Researcher: The target is DNA gyrase subunit B from Enterobacteriaceae, possibly a single domain of it: MNTQKLLDTYMLVGAGLSRVKYEIFTGDEGSYAFITIYAYEPHFHIKGYDSLKLDETVDVRSQIEGHFADTYQ

The starting antibody Fv, numbered sequentially along each chain, is: VH: QVQLVQSGAEVKKPGSSVKVSCKASGYTFTTSLVHWVRQAPGQGLEWMGEIFINIGLTDYNQRFKGRVTITADESTSTAYMELSSLRSEDTAVYYCARPSYSSRLALAIWGQGTLVTVSS VL: DIVMTQTPLSLSVTPGQPASISCRSSQSHLDDDIEIFVHWYLQKPGQSPQLLIYENSERASGVPDRFSGSGSGTDFTLKISRVEAEDVGVYYCMQYVDRRITFGQGTKLEIK

Modelled complex:
């Protein structure tokens, strides 16, 4: 059983109508973001799941925004 | 082009365990997500579980009731599936599969399959 | 879990004739607002499955345009406009929502 705690949630808007949700978790083996990619066309749906290992020495928002720019823009 | 290369065929006795490996070669622009799917002889596809290699986060099909353990070694881009307490009904081809950039929820890339035979 | 039901389970088709395979999901949405999308695979004899169609209607790279997918809600269809000998195998539909994958039972396509 993994011990996980949701700390925060970020929703960023990608190109077109996509939205990317980052859910920030911390657990026994460090911090990560669980990522859900949504699209609204033709109907609201999930386009994918992703993950990001977080560096605990770096600002979380900066890592999220950088990852988003590199991956979903 | 990304390839998934699996370990070779195995013959096992009931009650034992098997561990199948799946190594990615080539770079993919998608997630570190790897799925395991099995197929008993003459039967359909059955999803076993998934792992995000980069963070070790797993999720399993409850039909296996804790008999399946999926692990990964991110440094070698290798995922592992271990099935314990083997029964003859576990005789199957075991596949790993991954999404691609354009098909993030689909299983775009498949390993060659690993035949596991469980016989007394 | 979302159950995917394929019909027919077996098809015997004269070369050059069309084929149609249906897939029905046990629900149309995750919770009440996230639509379910379907993906299609072909497993040729002795081979691993290969992706044909993703997100209901998008052809995977290298897939001939005689394959098409359609559908929404709970009803999804794969069509082959003209069946060729290399299309022989088992076709599966699949969904992947809420981190759970379920496959249809498969439809075996044979040449008459």
């Amino acid at each position: 059983m993994n011990t996980q705690k949701l700390l925060d949630t970020y929703m960023l808007v990608g190109a077109g109508l996509s939205r990317v949700k980052y859910e920030i978790f911390t657990g026994d083996e460090g911090s990560y973001a669980f990522i859900t990619i949504y699209a609204y066309e033709p109907h609201f749906h999930i386009k994918g799941y992703d993950s990001l290992k977080l560096d605990e020495t770096v600002d979380v928002r900066s890592q999220i925004e950088g990852h988003f720019a590199d991956t979903y823009q | 082009q990304v390839q998934l290369v699996q370990s070779g065929a195995e013959v096992k006795k009931p009650g034992s365990s098997v561990k199948v490996s799946c190594k990615a070669s080539g770079y993919t622009f998608t997630t570190s997500l790897v799925h395991w799917v099995r197929q008993a002889p003459g039967q359909g596809l059955e999803w076993m579980g998934e792992i995000f290699i980069n963070i070790g986060l797993t999720d399993y099909n409850q039909r296996f009731k804790g008999r399946v353990t999926i692990t990964a070694d991110e440094s070698t881009s290798t995922a592992y599936m271990e099935l314990s307490s083997l029964r003859s009904e576990d005789t199957a081809v075991y596949y790993c599969a991954r999404p691609s950039y354009s098909s993030r929820l689909a299983l775009a890339i498949w390993g060659q399959g690993t035949l596991v035979t469980v016989s007394s | 879990d979302i159950v995917m039901t394929q019909t027919p389970l077996s098809l015997s088709v004269t070369p050059g004739q069309p084929a149609s395979i249906s897939c029905r999901s046990s629900q149309s949405h995750l919770d009440d607002d996230i639509e379910i999308f379907v993906h299609w695979y072909l497993q040729k004899p002795g081979q691993s499955p290969q992706l044909l169609i993703y997100e209901n209607s998008e052809r995977a790279s290298g897939v001939p345009d005689r394959f098409s997918g359609s559908g929404s809600g709970t009803d999804f269809t794969l069509k082959i406009s003209r069946v060729e000998a290399e299309d022989v195998g088992v076709y599966y539909c699949m969904q992947y929502v809420d981190r759970r994958i379920t496959f249809g039972q498969g439809t075996k396509l044979e040449i008459k």

Modeller: However plausible, the structures and binding effects here are computed, not measured.

Researcher: What does VH Phe52His + VL Asp33Asn + VL Tyr96Phe + VL Val97Asp do in the first round?

Modeller: It scores below the starting design, which remains the baseline. VH Phe52 lies against target Phe34, Tyr49, Asp50 and Ser51; histidine adds a hydrogen bond to Ser51 but lets go of Tyr49. VL Arg99 also loses its backbone hydrogen bond to that tyrosine, while the substituted VL positions keep their contacts. A looser hold on target Tyr49 may be the cost.

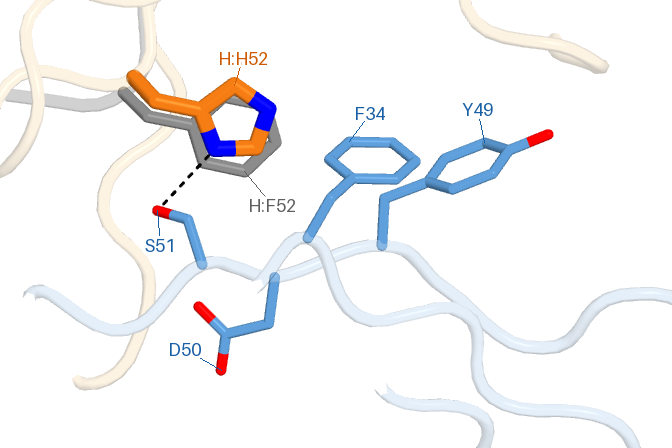
VH Phe52His beside target Phe34, Tyr49, Asp50 and Ser51, with the old side chain gray, the new one orange and target residues blue. Throughout, dashed lines are the polar contacts of just the one model drawn; only those that persist from model to model count as bonds in the text.

Researcher: And VH Ser32Asn + VL Asp33Glu?

Modeller: Predicted binding is about the same, so neither is kept. VH Ser32 only grazes target Ser51, whereas asparagine hydrogen-bonds to target Asp50 and the Ser51 backbone. The longer VL Glu33 rests more fully on target Phe44. The new polar bonds may only repay the cost of displacing water.

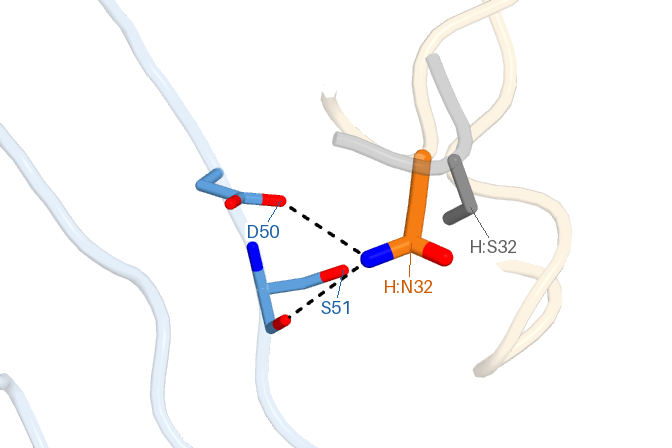
VH Ser32Asn with target Asp50 and Ser51.

Researcher: How does VH Ile55Glu + VH Leu105Ile + VL Glu35Leu + VL Phe37Gln fare?

Modeller: It scores far below the baseline. No reliable bound arrangement emerges, so only the old contacts offer clues. VH Ile55 sits against target Tyr32, Ser51 and Lys53, VH Leu105 against target Ile46 through Tyr49, and VL Phe37 against target Pro42 and His45. Making VH Ile55 and VL Phe37 polar plausibly spoils that packing.

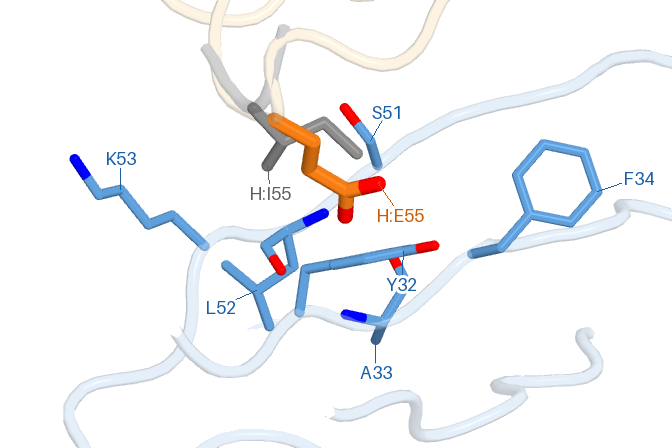
VH Ile55Glu, overlaid on the earlier pose, near target Tyr32, Ser51 and Lys53.

Researcher: What about VH Asn54Ile + VH Arg104Lys + VL Val97Ala + VL Arg99Gly?

Modeller: Predicted binding is much weaker, and the variant's placement is uncertain. Isoleucine cannot reproduce the side-chain hydrogen bonding of VH Asn54 to target Ser51, and glycine removes the VL Arg99 side chain that covers target Phe34 and Tyr49. Either could matter, as could changing VH Arg104 beside target Ile37.

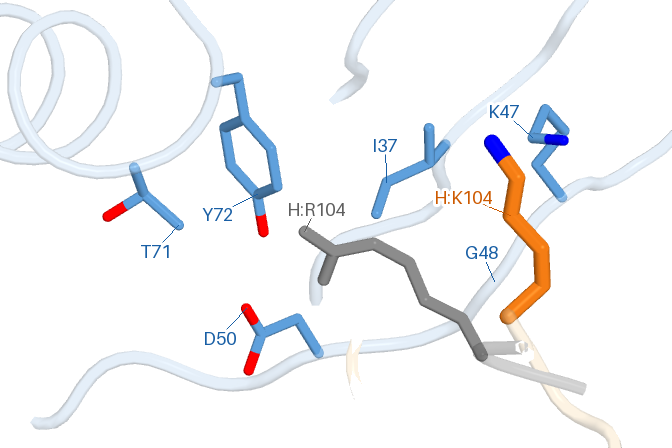
VH Arg104Lys, overlaid on the earlier pose, near target Ile37, Lys47, Gly48 and Asp50.

Researcher: What comes of VH Ser32Pro + VH Tyr101Leu?

Modeller: The pair is predicted to boost binding and becomes the baseline. VH Pro32, in CDR-H1, brushes target Asp50 as well as Ser51, while VH Leu101, in CDR-H3, gives up the tyrosine's faint contact with target Thr71. VH Asn54 now also nestles against target Ser51. Proline may steady its loop, but the two substitutions' effects cannot be separated.

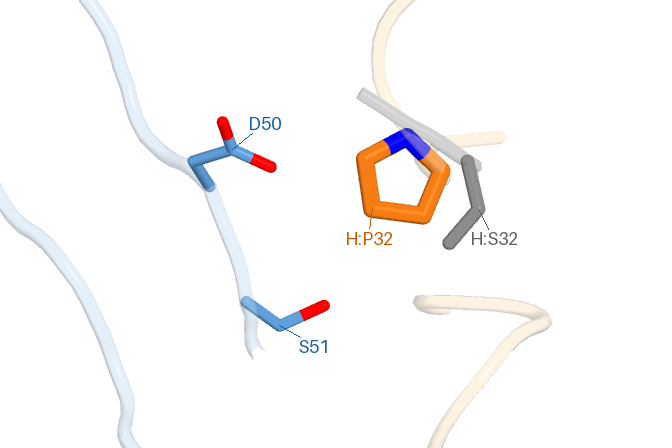
VH Ser32Pro with target Asp50 and Ser51.

Researcher: And VH Phe29Ser + VH Ile53Val + VL His29Leu?

Modeller: It scores level with the baseline and is set aside. None of these positions touches the target consistently, before or after. Elsewhere, VL Phe37 leaves target Pro42, and VL Asp98 and Arg99 lose their backbone hydrogen bonds to target Tyr49, which suggests those bonds are dispensable.

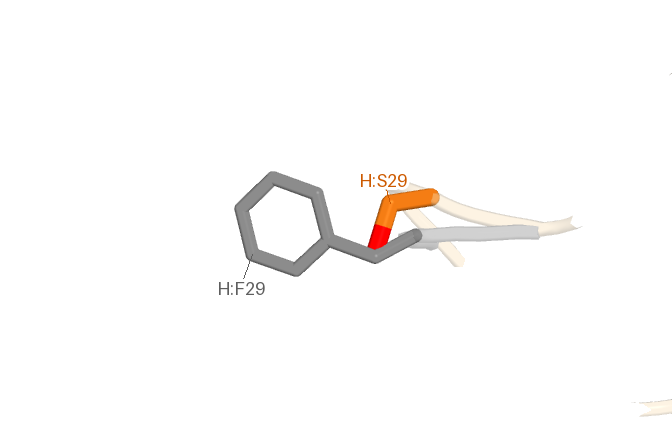
VH Phe29Ser, with no target residue near enough to draw.

Researcher: What does VH Ile53Val + VH Ser100Thr + VH Ser102Glu give?

Modeller: Predicted binding is stronger, and all three are carried forward. Neither the old nor the new residues make lasting contact with the target, so contacts do not explain the gain. An indirect effect on the shape of CDR-H2 or CDR-H3 is possible.

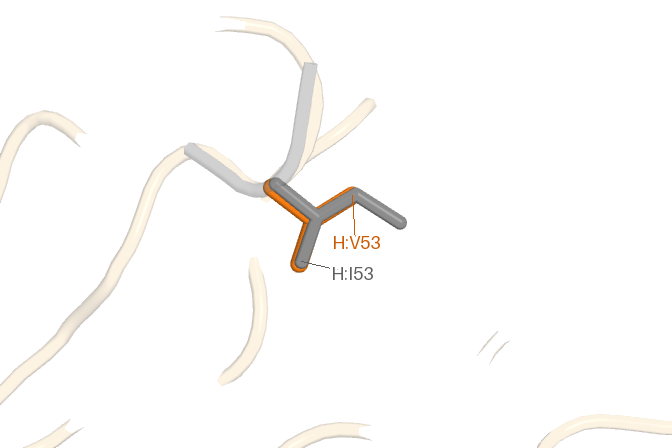
VH Ile53Val, with no target residue within drawing range.

Researcher: How about VH Phe52Tyr + VH Ile55Val + VH Leu105Tyr + VL Tyr96Gly?

Modeller: That set is predicted to diminish binding sharply, and it yields no dependable complex. In the baseline, VH Phe52, VH Leu105 and VL Tyr96 all meet target Tyr49. Enlarging the first two while stripping the ring from the third could crowd one side and leave a gap on another. Valine also shortens VH Ile55 beside target Tyr32.

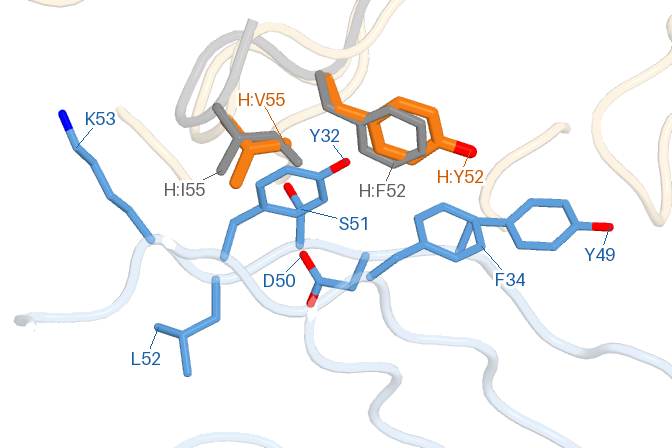
VH Phe52Tyr + VH Ile55Val, overlaid on the earlier pose, near target Tyr32, Phe34, Tyr49 and Ser51.

Researcher: What happens with VH Pro32Thr + VH Phe52Tyr + VL Glu35Met + VL Arg99Met?

Modeller: It scores far below the baseline. VH Thr32 gains hydrogen bonds to target Asp50 and Ser51, and the other new residues preserve the old packing. However, the baseline's salt bridge from VH Arg104 to target Asp50 goes, as do the backbone bonds from VL positions 98 and 99 to target Tyr49. Losing the proline or the VL charges may contribute, but no cause is isolated.

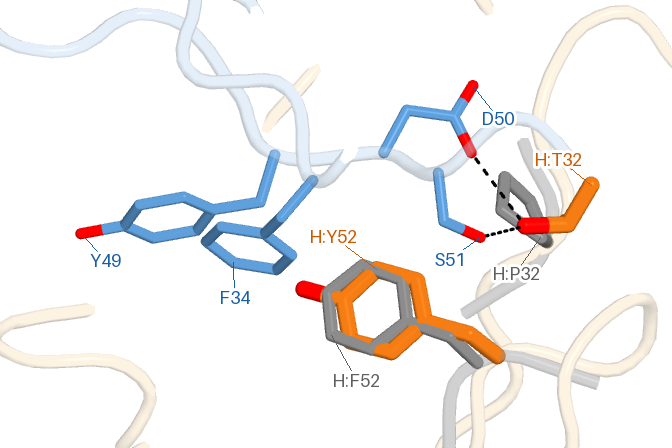
VH Phe52Tyr + VH Pro32Thr with target Phe34, Tyr49, Asp50 and Ser51.

Researcher: And VH Arg104Asp + VL Asp33Pro + VL Asp98Glu + VL Arg99Ser?

Modeller: Predicted binding is far weaker, with no trustworthy structure to inspect. VH Arg104 leans on target Ile37 and Gly48 and pairs with Asp50, so aspartate there could bring like charges together. Serine is also probably too short to replace VL Arg99 against target Phe34 and Tyr49.

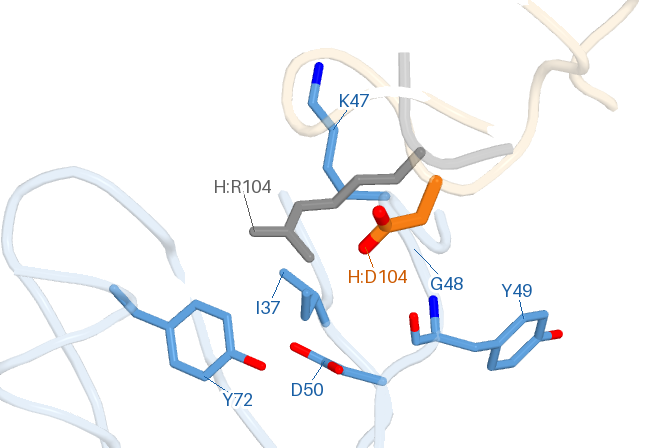
VH Arg104Asp, overlaid on the earlier pose, near target Ile37, Gly48 and Asp50.

Researcher: Where does VH Asn54Arg + VH Leu105Lys + VL Glu55Lys land?

Modeller: It scores far below the baseline and cannot be placed with confidence. VL Glu55 forms a salt bridge with target Lys47, and VH Leu105 lies against the same residue, so lysines at both positions would likely repel it. Arginine may also be too long to keep the hydrogen bonds from VH Asn54 to target Ser51.

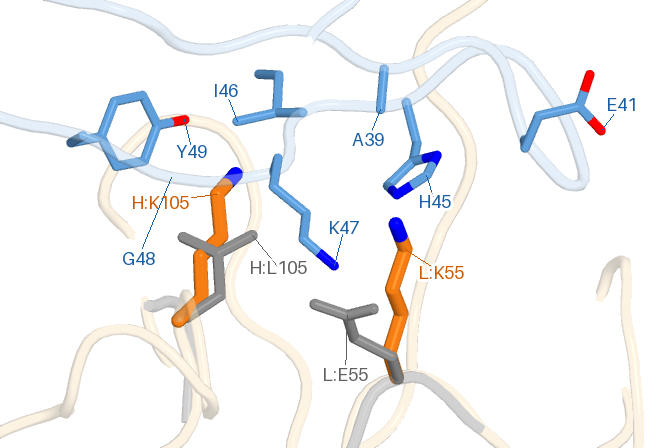
VH Leu105Lys + VL Glu55Lys, overlaid on the earlier pose, near target Ile46, Lys47, Gly48 and Tyr49.

Researcher: What is the effect of VL Glu35Arg + VL Phe37Tyr?

Modeller: The pair is predicted to diminish binding greatly. Both CDR-L1 positions keep their contacts along target Pro42 to His45, and the tyrosine adds a hydrogen bond to the target His43 backbone. Farther off, VH Arg104 loses its bridge to target Asp50, and VL Asp98 and Arg99 their bonds to target Tyr49. The reversed charge or added hydroxyl may shift the fit, though the contacts hardly explain so large a drop.

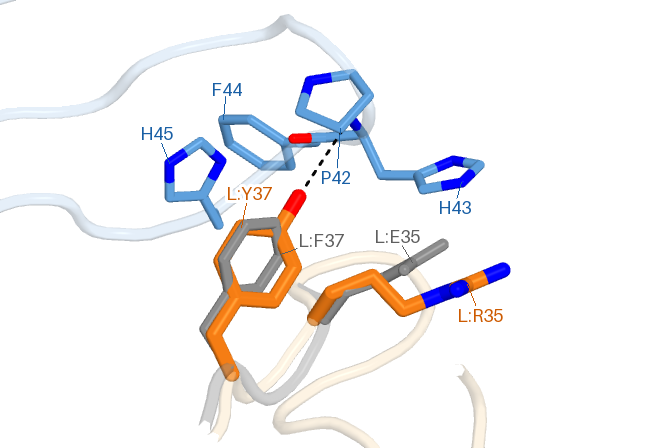
VL Glu35Arg + VL Phe37Tyr with target Pro42, His43, Phe44 and His45.

Researcher: How does VH Thr100Arg + VH Arg104Pro + VL Val38Leu + VL Asp98Glu compare?

Modeller: Predicted binding is weaker. VH Pro104 touches target Lys47 and Gly48 but lacks the arginine's reach to Ile37 and Asp50. VL Glu98 only skims target Tyr49, and the backbone bonds to that residue go again. VH position 100 and VL position 38 have no stable target contact either way, but could act indirectly.

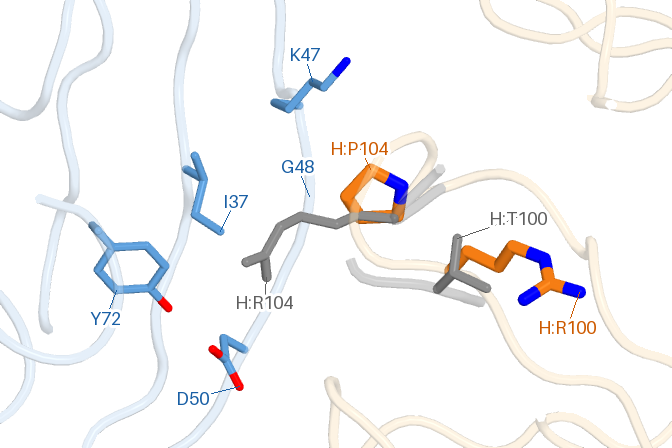
VH Arg104Pro + VH Thr100Arg with target Ile37, Lys47, Gly48 and Asp50.

Researcher: And VH Leu33Arg + VH Phe52Arg + VL Glu55Asp?

Modeller: This round scores far below the baseline, and its binding geometry is unresolved. VH Leu33 sits at the fringe of target Tyr49, and VH Phe52 covers that ring and target Phe34, so the arginines may force charge into an aromatic patch. Shortening VL Glu55 could also strain its salt bridge with target Lys47.

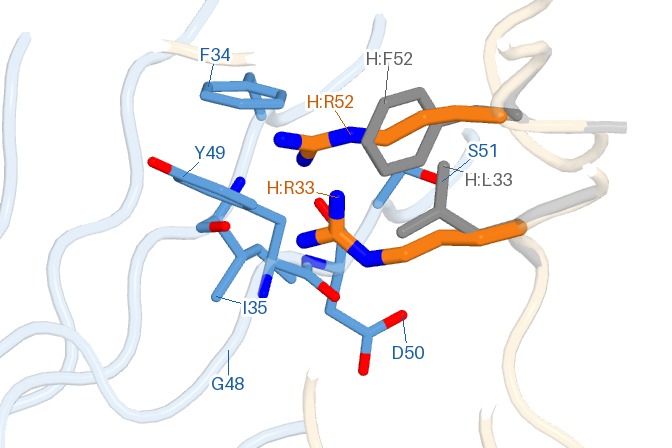
VH Phe52Arg + VH Leu33Arg, overlaid on the earlier pose, near target Phe34, Tyr49 and Asp50.

Researcher: What about VH Phe29Ser + VH Ser103Ala + VL His29Leu + VL Val38Pro?

Modeller: It scores above the baseline and replaces it. None of the four holds the target directly, before or after, yet CDR-L1 engages differently. VL Asp31 now meets target Ile46 and hydrogen-bonds to Tyr49, VL Ile34 reaches target Tyr38, and VL Glu35 switches its backbone pairing from target Phe44 to Ile46. The gain comes despite losing the VH Arg104 salt bridge and the VL Asp98 backbone bond.

Both position 29 substitutions appear in the neutral sixth round, which points tentatively to VL Pro38 or VH Ala103. Proline could reshape CDR-L1, but it is never tested alone.

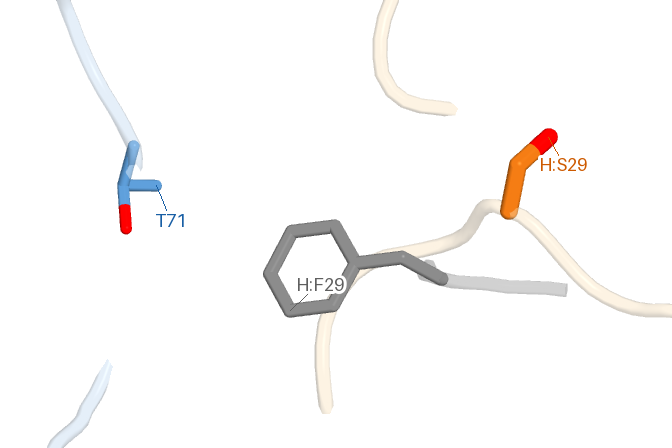
VH Phe29Ser with target Thr71.

Researcher: What does VL Glu35Gln + VL Arg99Trp do?

Modeller: Predicted binding is much weaker. VL Gln35 keeps the backbone pairing with target Ile46, but trades the glutamate's hydrogen bond and packing at target His43 for contact with His45. Tryptophan covers target Phe34 and Tyr49 as arginine does, while VL Glu55 loses its packing against target Lys47. The original charges may matter, or tryptophan may be too bulky.

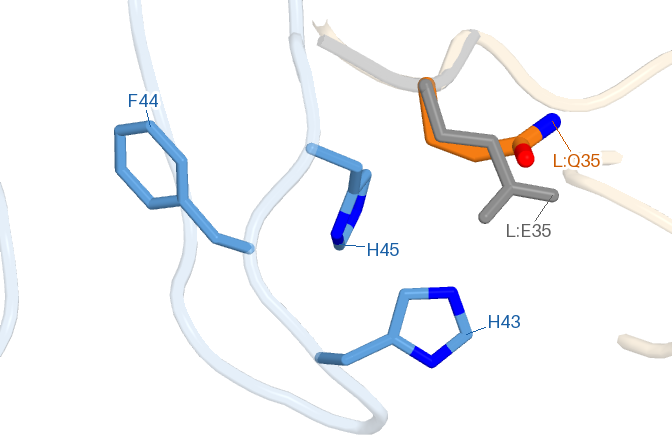
VL Glu35Gln with target His43, Phe44 and His45.

Researcher: And VH Leu105Pro + VL Tyr96Asn?

Modeller: Together they are predicted to diminish binding. VH Leu105 spans target Ile46 through Tyr49, whereas proline retains only Lys47, and VL Asn96 scarcely reaches the target Tyr49 that the tyrosine rests on. VH Arg104 regains its salt bridge with target Asp50, which apparently cannot offset the lost packing.

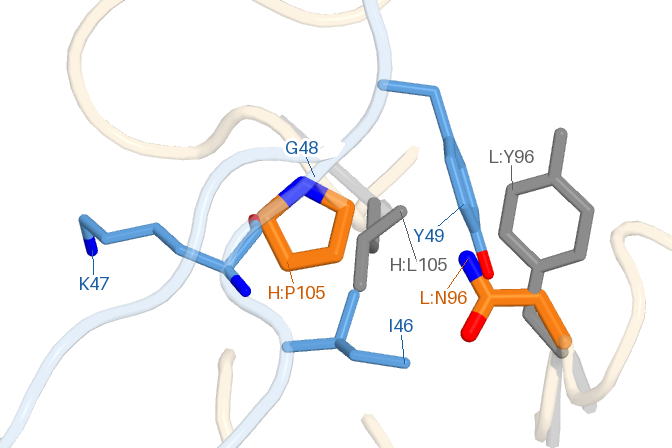
VH Leu105Pro + VL Tyr96Asn with target Ile46, Lys47, Gly48 and Tyr49.

Researcher: Which design is best overall?

Modeller: The one from round fifteen, which scores far above the start and has a confidently predicted interface. It carries VH Phe29Ser + Ser32Pro + Ile53Val + Ser100Thr + Tyr101Leu + Ser102Glu + Ser103Ala and VL His29Leu + Val38Pro: VH: QVQLVQSGAEVKKPGSSVKVSCKASGYTSTTPLVHWVRQAPGQGLEWMGEIFVNIGLTDYNQRFKGRVTITADESTSTAYMELSSLRSEDTAVYYCARPTLEARLALAIWGQGTLVTVSS VL: DIVMTQTPLSLSVTPGQPASISCRSSQSLLDDDIEIFPHWYLQKPGQSPQLLIYENSERASGVPDRFSGSGSGTDFTLKISRVEAEDVGVYYCMQYVDRRITFGQGTKLEIK

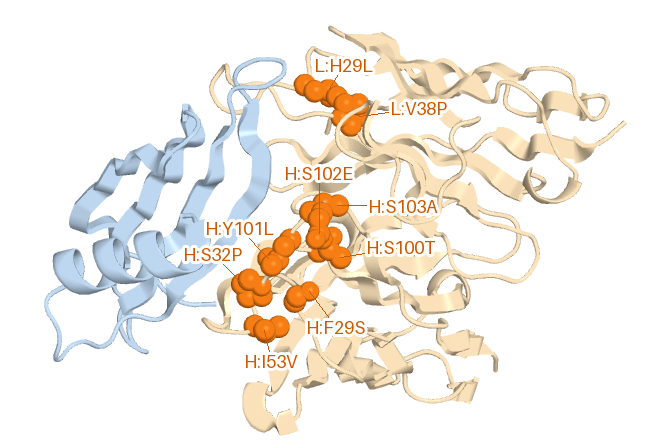
The whole final complex, with the target pale blue, the binder pale orange and side chains that differ from the start as orange spheres.

Researcher: What does this target want from a binder?

Modeller: The predictions favor close packing around target Phe34 and Ile46 through Tyr49, supplied by aromatic VH Phe52 and VL Tyr96, aliphatic VH Leu105, and the long arginines at VH 104 and VL 99. On the flanks they favor nonpolar side chains: VH Ile55 against target Tyr32, and VL Ile34 and Phe37 along target Pro42 to Ile46. The preferred polar partners are VH Asn54 for target Ser51, VL Glu55 for target Lys47, VL Glu35 for target His43 and VL Asp31 for target Tyr49.

They disfavor positive charge beside target Lys47, shrinking the side chains around target Tyr49, and trading established contacts for extra hydrogen bonds. Because the substitutions come in groups, each preference is an inference. Overall, the predictions favor keeping the main contact residues and varying the loop positions that support them.